# Minibinder mutations against a DOMON-like domain-containing protein

The target was a DOMON-like domain-containing protein from Synechococcales.

Target sequence: MNCQNFSLVPFGPSSTNLTICGDLALHAGVMEVVFKLEGDLSAIRIAPPAMAGERRDLLWQTTCLEVFLAHRGAGPYWEFNLSPAGHWNVYRLESYRQGLAPEPAYAQLPFRVQRHLQQLSLSLRCGLPPALALPATADLEAAITAVIQHSDGSLSYWALHHPAAEADFHHRDGFCLQLGRA

Starting binder sequence: MVRTVVRETDEEKTVYTAMPNRSGDPEDPWVVVRRVYPANDPDGDYLFEFRYFPSEAAVDEYLR

Computed backbone of the complex, before any changes:
Amino acid sequence: MNCQNFSLVPFGPSSTNLTICGDLALHAGVMEVVFKLEGDLSAIRIAPPAMAGERRDLLWQTTCLEVFLAHRGAGPYWEFNLSPAGHWNVYRLESYRQGLAPEPAYAQLPFRVQRHLQQLSLSLRCGLPPALALPATADLEAAITAVIQHSDGSLSYWALHHPAAEADFHHRDGFCLQLGRA
Amino acid sequence: MVRTVVRETDEEKTVYTAMPNRSGDPEDPWVVVRRVYPANDPDGDYLFEFRYFPSEAAVDEYLR
Repeated sequence: MNCQNFSLVPFGPSSTNLTICGDLALHAGVMEVVFKLEGDLSAIRIAPPAMAGERRDLLWQTTCLEVFLAHRGAGPYWEFNLSPAGHWNVYRLESYRQGLAPEPAYAQLPFRVQRHLQQLSLSLRCGLPPALALPATADLEAAITAVIQHSDGSLSYWALHHPAAEADFHHRDGFCLQLGRA
Repeated sequence: MVRTVVRETDEEKTVYTAMPNRSGDPEDPWVVVRRVYPANDPDGDYLFEFRYFPSEAAVDEYLR
């Protein structure tokens, strides 16, 4: 089993007293991710629970939690978008910001979201994209990111690492979590 | 098409909403959204989760 804790940092200065942390684990081709948002949640916009979780585009225009996965050193990568309201998407990209298409292997993502006064957690357990599941011994690298919409409507961008002068979740130097398979 | 079941105790209210899975997945054509609200909770706490089922009978068993 490979399990790593993470903490996200905002791009640039932040006036919000919010922390975003969690865990990413990979075992037998199954990914588990838990996000924990802690702080004054009334200062950010979190949509209420949806009637049903649906695949949707443009989830990052509001509060959205994200995982990026790729084989170490490979051009293609996958982006998971997870809305705290229950909506989701999984995309495959061929290379840096190129060739974006929905990943057809997913028809559902089983979320669990728990919200308290000063904490929201979101957990997901799902199989890897098929192209990443094989070979079973190939190492993966991951980025963990979040877009946070604040009560004034502005967005802040959170990641493990911000390698560029602008916020850029697709920059491969931000894929800092190494997930060994062997 | 849409079914709602409410279970309530002194400590919490649970609302289940069962409906066809709109993704078109032939193996799991049903989804249930479980939403849990603590009783007397001015802070608006909640939990929700999705579960996917292969048949209406499986949904019936889950909701029993």

All structures and changes in binding came from computation, not measurement.

## N21H and Y52I

In the binder, loop residue Asn21 grazed target Gln108, while Tyr52 on strand 4 lay against target Gln108 and Pro110. The mutant was predicted to bind less avidly than the parent sequence. It had no reliable pose, and neither mutation could be singled out.

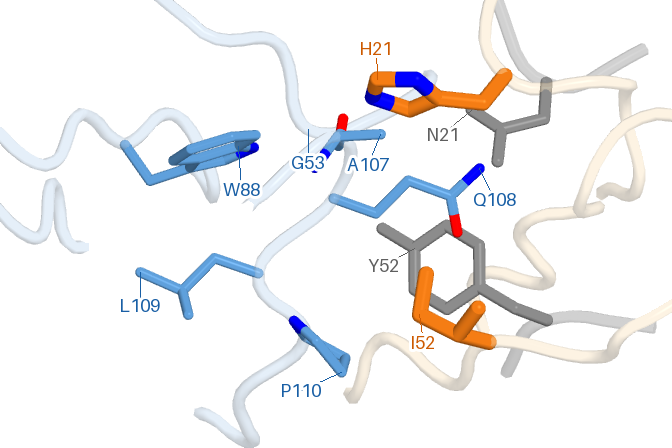
N21H and Y52I near target Gln108 and Pro110, with old side chains gray, new ones orange and target residues blue. These views use one predicted model apiece and draw its polar contacts as dashes; the text counts only contacts that most of the models share.

## D28I and D45L

In the binder's loops, Asp28 brushed target Gln108, while Asp45 hydrogen-bonded to target His116 and the Leu117 backbone. Our model suggested that these mutations hindered recognition. The complex was too uncertain to show why.

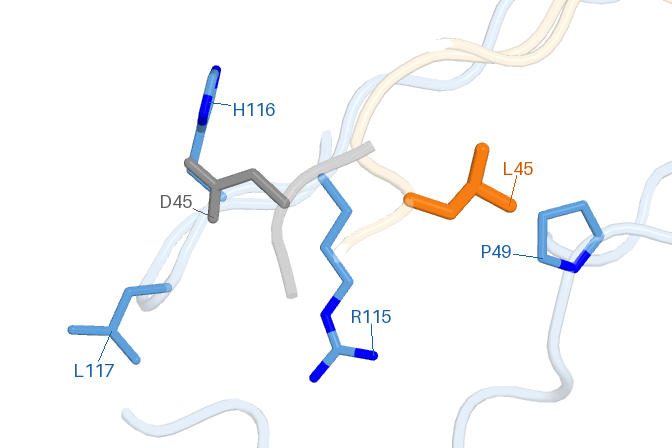
D45L overlaid on the earlier pose, near target His116 and Leu117.

## L47S

Leu47, on binder strand 4, rested against target Arg112 and Gln114. The variant's predicted affinity stayed about level with the parent's, and the parent was retained. Serine touched only Gln114, so the Arg112 contact seemed dispensable.

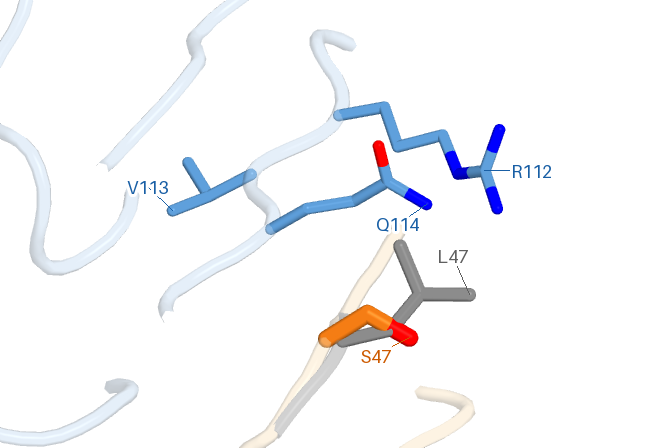
L47S beside target Arg112 and Gln114.

## Y46V

Binder Tyr46, on strand 4, packed against target Pro49 and Arg115, pairing backbones with the latter. The mutant was expected to bind less avidly than the parent sequence. No dependable pose emerged, but valine may have been a poor substitute for the ring's packing.

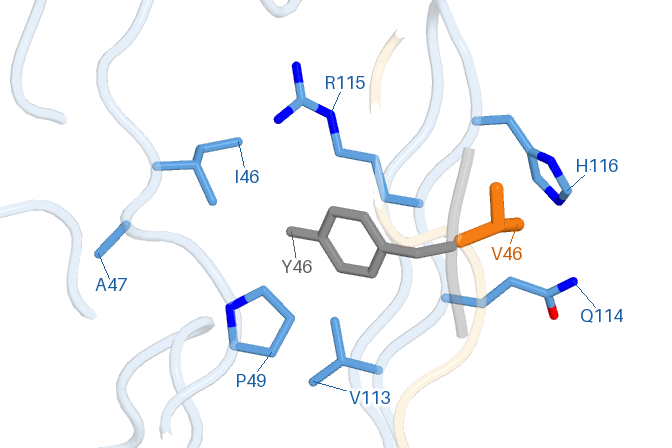
Y46V overlaid on the earlier pose, near target Pro49 and Arg115.

## D28N and L47S

Binder Asp28 skimmed target Gln108, and binder Leu47 met target Arg112 and Gln114. Our model suggested that the pair enhanced recognition, and this variant became the parent sequence.

Asn28 remained peripheral and Ser47 kept only Gln114. Elsewhere, binder Asp25 gained a hydrogen bond to target Gln108, while binder Phe48 lost target Pro84. Since L47S alone was neutral, D28N probably contributed, perhaps by easing charge repulsion within its loop.

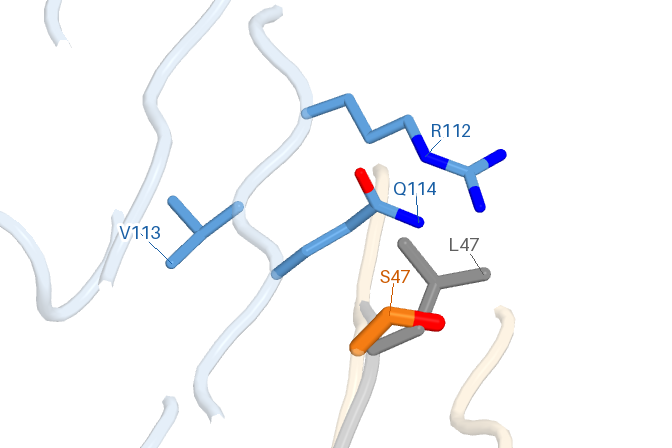
L47S beside target Arg112, Val113 and Gln114.

## V33Y and D45W

Val33, on binder strand 3, just reached target Ala50 and Met51; binder Asp45 bonded to target His116 and Leu117. Predicted affinity sank far below the parent's.

Tyr33 packed on both its neighbors and hydrogen-bonded to the Ala50 backbone, but Trp45 kept only packing against His116. Binder Thr17 and Met19 lost target Met51, and binder Asp43 lost target Leu117, suggesting that the added bulk displaced nearby contacts.

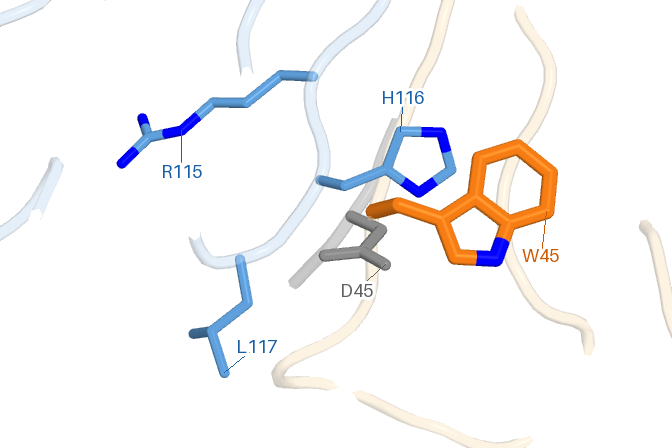
D45W beside target His116 and Leu117.

## N28Y and R35M

Binder Asn28 grazed target Gln108, and Arg35 on binder strand 3 leaned on target Met51. The mutant was predicted to bind more avidly than the parent sequence and replaced it.

Tyr28 still made little contact, whereas Met35 settled on target Pro49 and binder Val33 closed onto target Met51. Better nonpolar packing was a plausible cause, though neither mutation was tested alone.

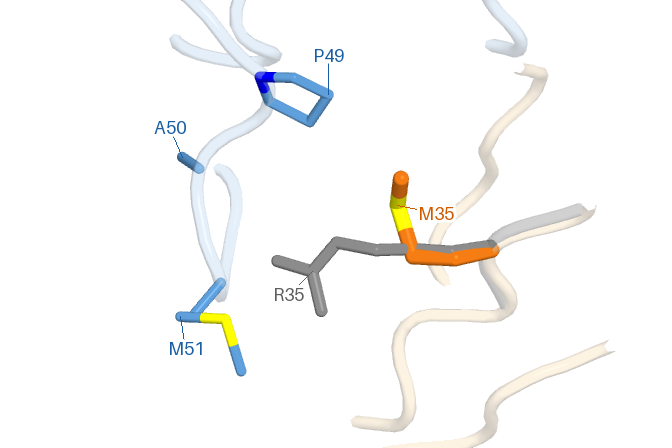
R35M beside target Pro49 and Met51.

## S23Q and D45L

Binder loop residue Ser23 lightly touched target Ala107 and Gln108, while binder Asp45 held target His116 and Leu117. Our model suggested that these mutations severely hindered recognition. No pose was trustworthy, but a second setback involving Leu45 hinted that leucine suited this partly polar site poorly.

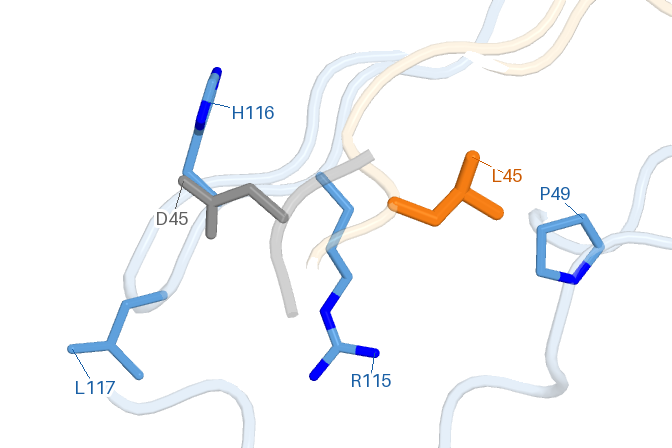
D45L overlaid on the earlier pose, near target Arg115, His116 and Leu117.

## D25Q and M35F

Binder loop residue Asp25 touched target Ala107 and hydrogen-bonded to Gln108; binder Met35 covered target Pro49. The variant's computed affinity fell far below the parent's.

Gln25 kept Ala107 and bonded to the Gln108 backbone, and Phe35 kept Pro49. However, binder Val33 and Tyr52 lost target Met51 and Pro110, respectively. Either larger side chain might have shifted the fit.

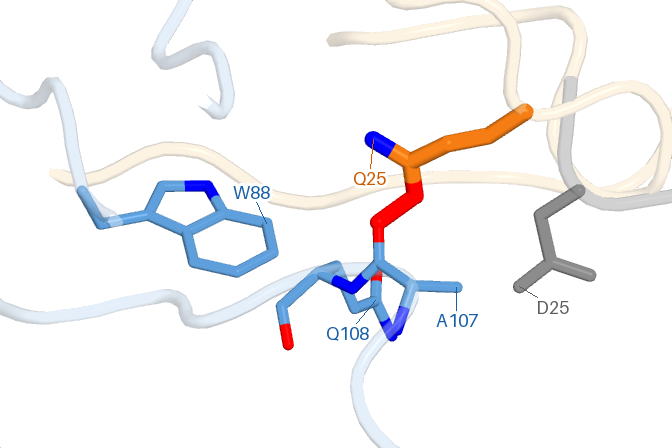
D25Q beside target Ala107 and Gln108.

## D45S and F48V

Binder Asp45 bonded to target His116 and Leu117. Phe48, on binder strand 4, nestled among target Pro49, Ala85, Gly86 and Val113, pairing backbones with Val113. The mutant was expected to bind far less avidly than the parent sequence. It could not be placed reliably; valine may have underfilled the ring's site, though D45S could also have mattered.

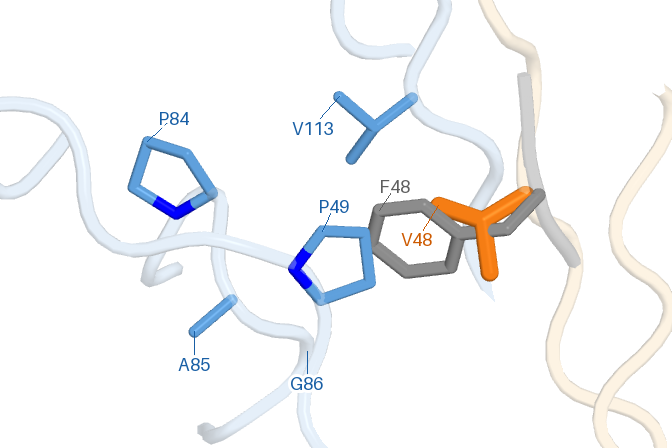
F48V among target Pro49, Ala85, Gly86 and Val113.

## Y46I

Binder Tyr46 lay against target Pro49 and Arg115. Our model suggested that isoleucine greatly hindered recognition. The pose was unresolved, but as with valine, a branched aliphatic group apparently could not replace tyrosine.

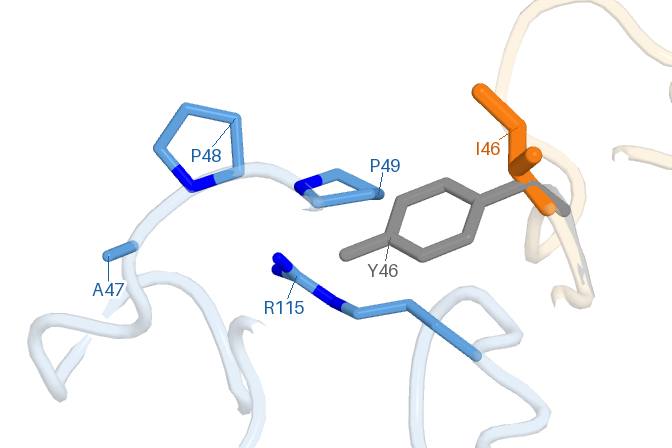
Y46I overlaid on the earlier pose, near target Pro49 and Arg115.

## D25F and Y46W

Binder Asp25 engaged target Ala107 and Gln108, and binder Tyr46 engaged target Pro49 and Arg115. Predicted affinity dropped far below the parent's. No credible pose showed why, although phenylalanine could not supply aspartate's hydrogen bond and tryptophan may have been too bulky.

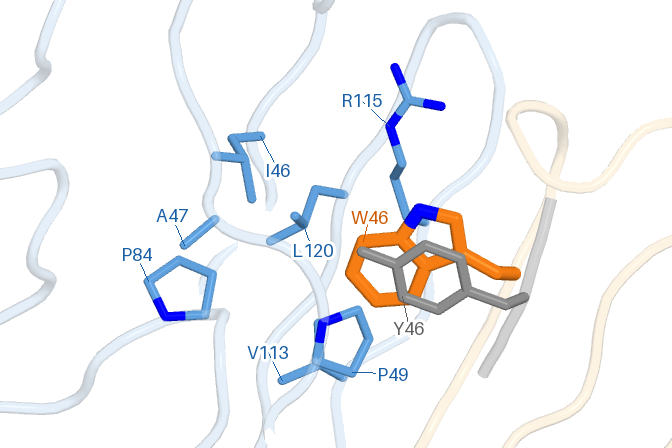
Y46W near target Pro49, Val113 and Arg115.

## Y52T

Binder Tyr52 rested on target Gln108 and Pro110. The mutant was predicted to bind far less avidly than the parent sequence.

Threonine touched and hydrogen-bonded to Gln108 but lost Pro110. Binder Asp25 also lost its Gln108 bond, and binder Val33 left target Met51. The ring's reach probably mattered more than a new polar contact.

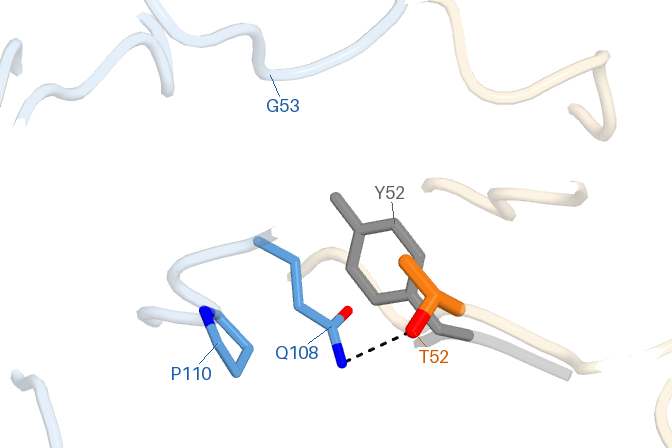
Y52T beside target Gln108 and Pro110.

## D45K

Binder Asp45 packed against target His116 and hydrogen-bonded to it and the Leu117 backbone. Our model suggested that reversing the charge left recognition about the same, so the parent sequence stayed.

Lys45 lay along target Arg115, His116 and Leu117 and paired backbones with Arg115, while binder Asp43 did so with Leu117. These gains may have offset the lost bonds and the nearby positive charge of Arg115.

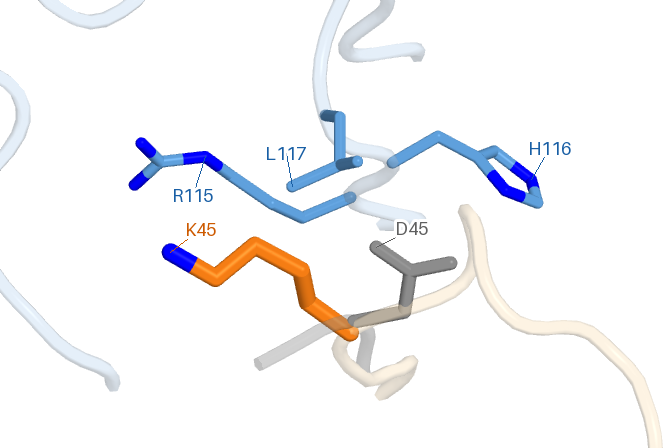
D45K beside target Arg115, His116 and Leu117.

## V33R

Binder Val33 packed against target Met51. The variant's predicted affinity rose above the parent's, and the mutation was carried forward. Arginine retained Met51 and added hydrogen bonds to the backbone of target Pro49 and Ala50, probably because its long stem could pack while its tip reached the carbonyls.

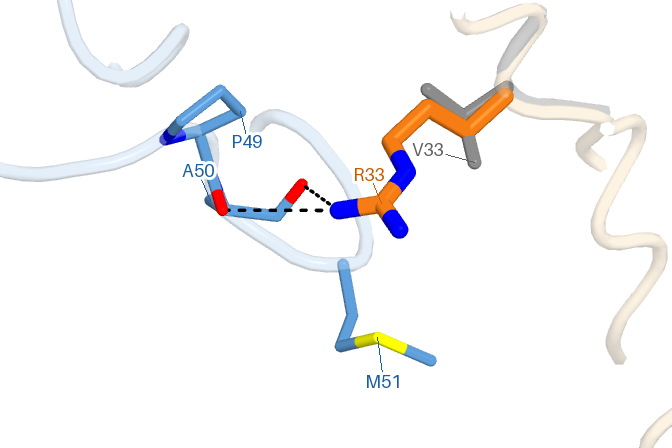
V33R beside target Pro49, Ala50 and Met51.

## D45N and F50G

Binder Asp45 bonded to target His116 and Leu117; Phe50, on binder strand 4, covered target Met51, Ala52, Gly53 and Gly86. The mutant was expected to bind far less avidly than the parent sequence.

Gly50 merely brushed target Pro110 and Phe111, Asn45 lost the His116 hydrogen bond, and binder Asp25 lost its bond to target Gln108. Removing the ring seemed the likelier cause, but was not tested alone.

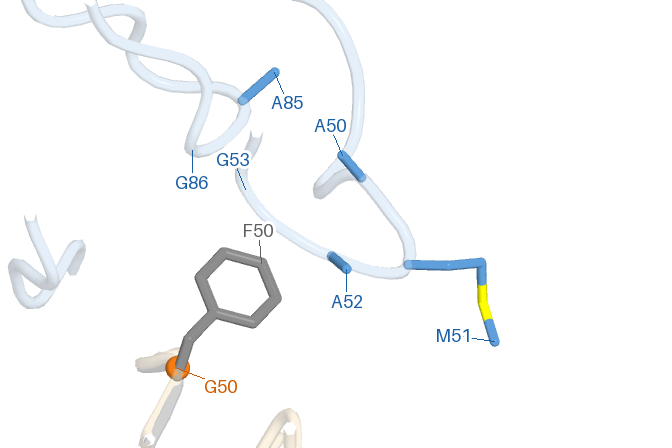
F50G near target Met51, Ala52, Gly53 and Gly86.

## M19R and Y46R

Met19, on binder strand 2, touched target Met51, and binder Tyr46 touched target Pro49 and Arg115. Computed affinity sank far below the parent's.

Arg19 kept Met51, while Arg46 kept the backbone bond to Arg115 but none of the packing. Binder Asp25 again lost its bond to target Gln108. The result was consistent with a need for tyrosine's shape, although M19R may have contributed.

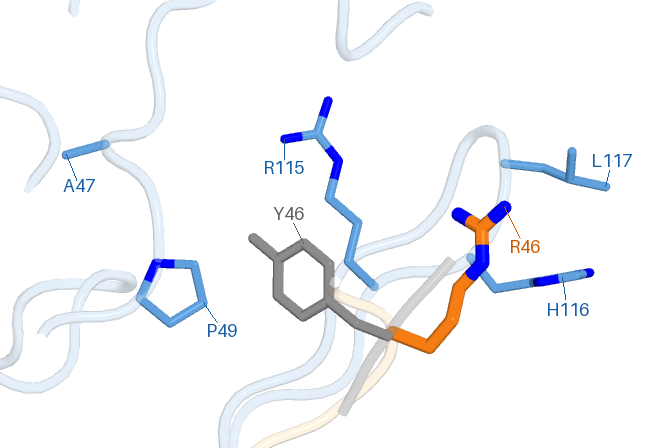
Y46R near target Pro49 and Arg115.

## The design with D28Y, V33R, R35M and L47S

The V33R variant was the best overall and was predicted to bind far better than the start, with a confidently modelled interface.

Final binder sequence: MVRTVVRETDEEKTVYTAMPNRSGDPEYPWVVRRMVYPANDPDGDYSFEFRYFPSEAAVDEYLR

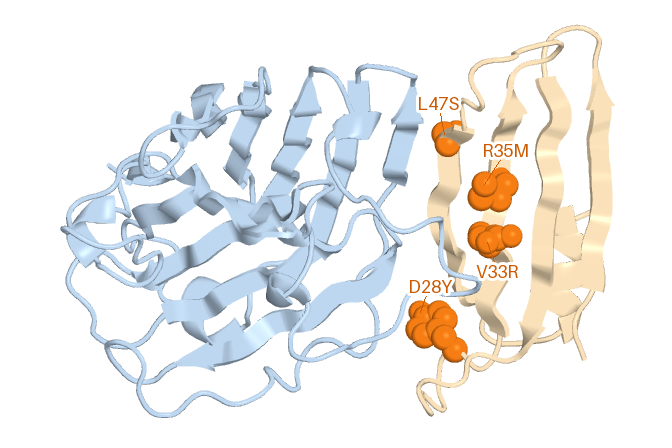
The final complex, with the target pale blue, the binder pale orange and side chains that differ from the start as orange spheres.

## What this target wants from a binder

The predictions favored a binder strand paired with the backbone of target Val113 and Arg115 and carrying four aromatics: Tyr46, Phe48, Phe50 and Tyr52. Single mutations supported both tyrosines; the phenylalanines were changed only in double mutants. Alongside this strand, the models favored binder Arg33 for donating hydrogen bonds to the target's Pro49 and Ala50 backbone, and a flexible, nonpolar Met35 against Pro49.

Binder position 47 tolerated serine, and position 45 accepted aspartate or lysine, so negative charge there appeared unnecessary. The predictions argued against replacing the four aromatics and, less certainly because the mutations came in pairs, against leucine or tryptophan at 45 and larger replacements for binder Asp25.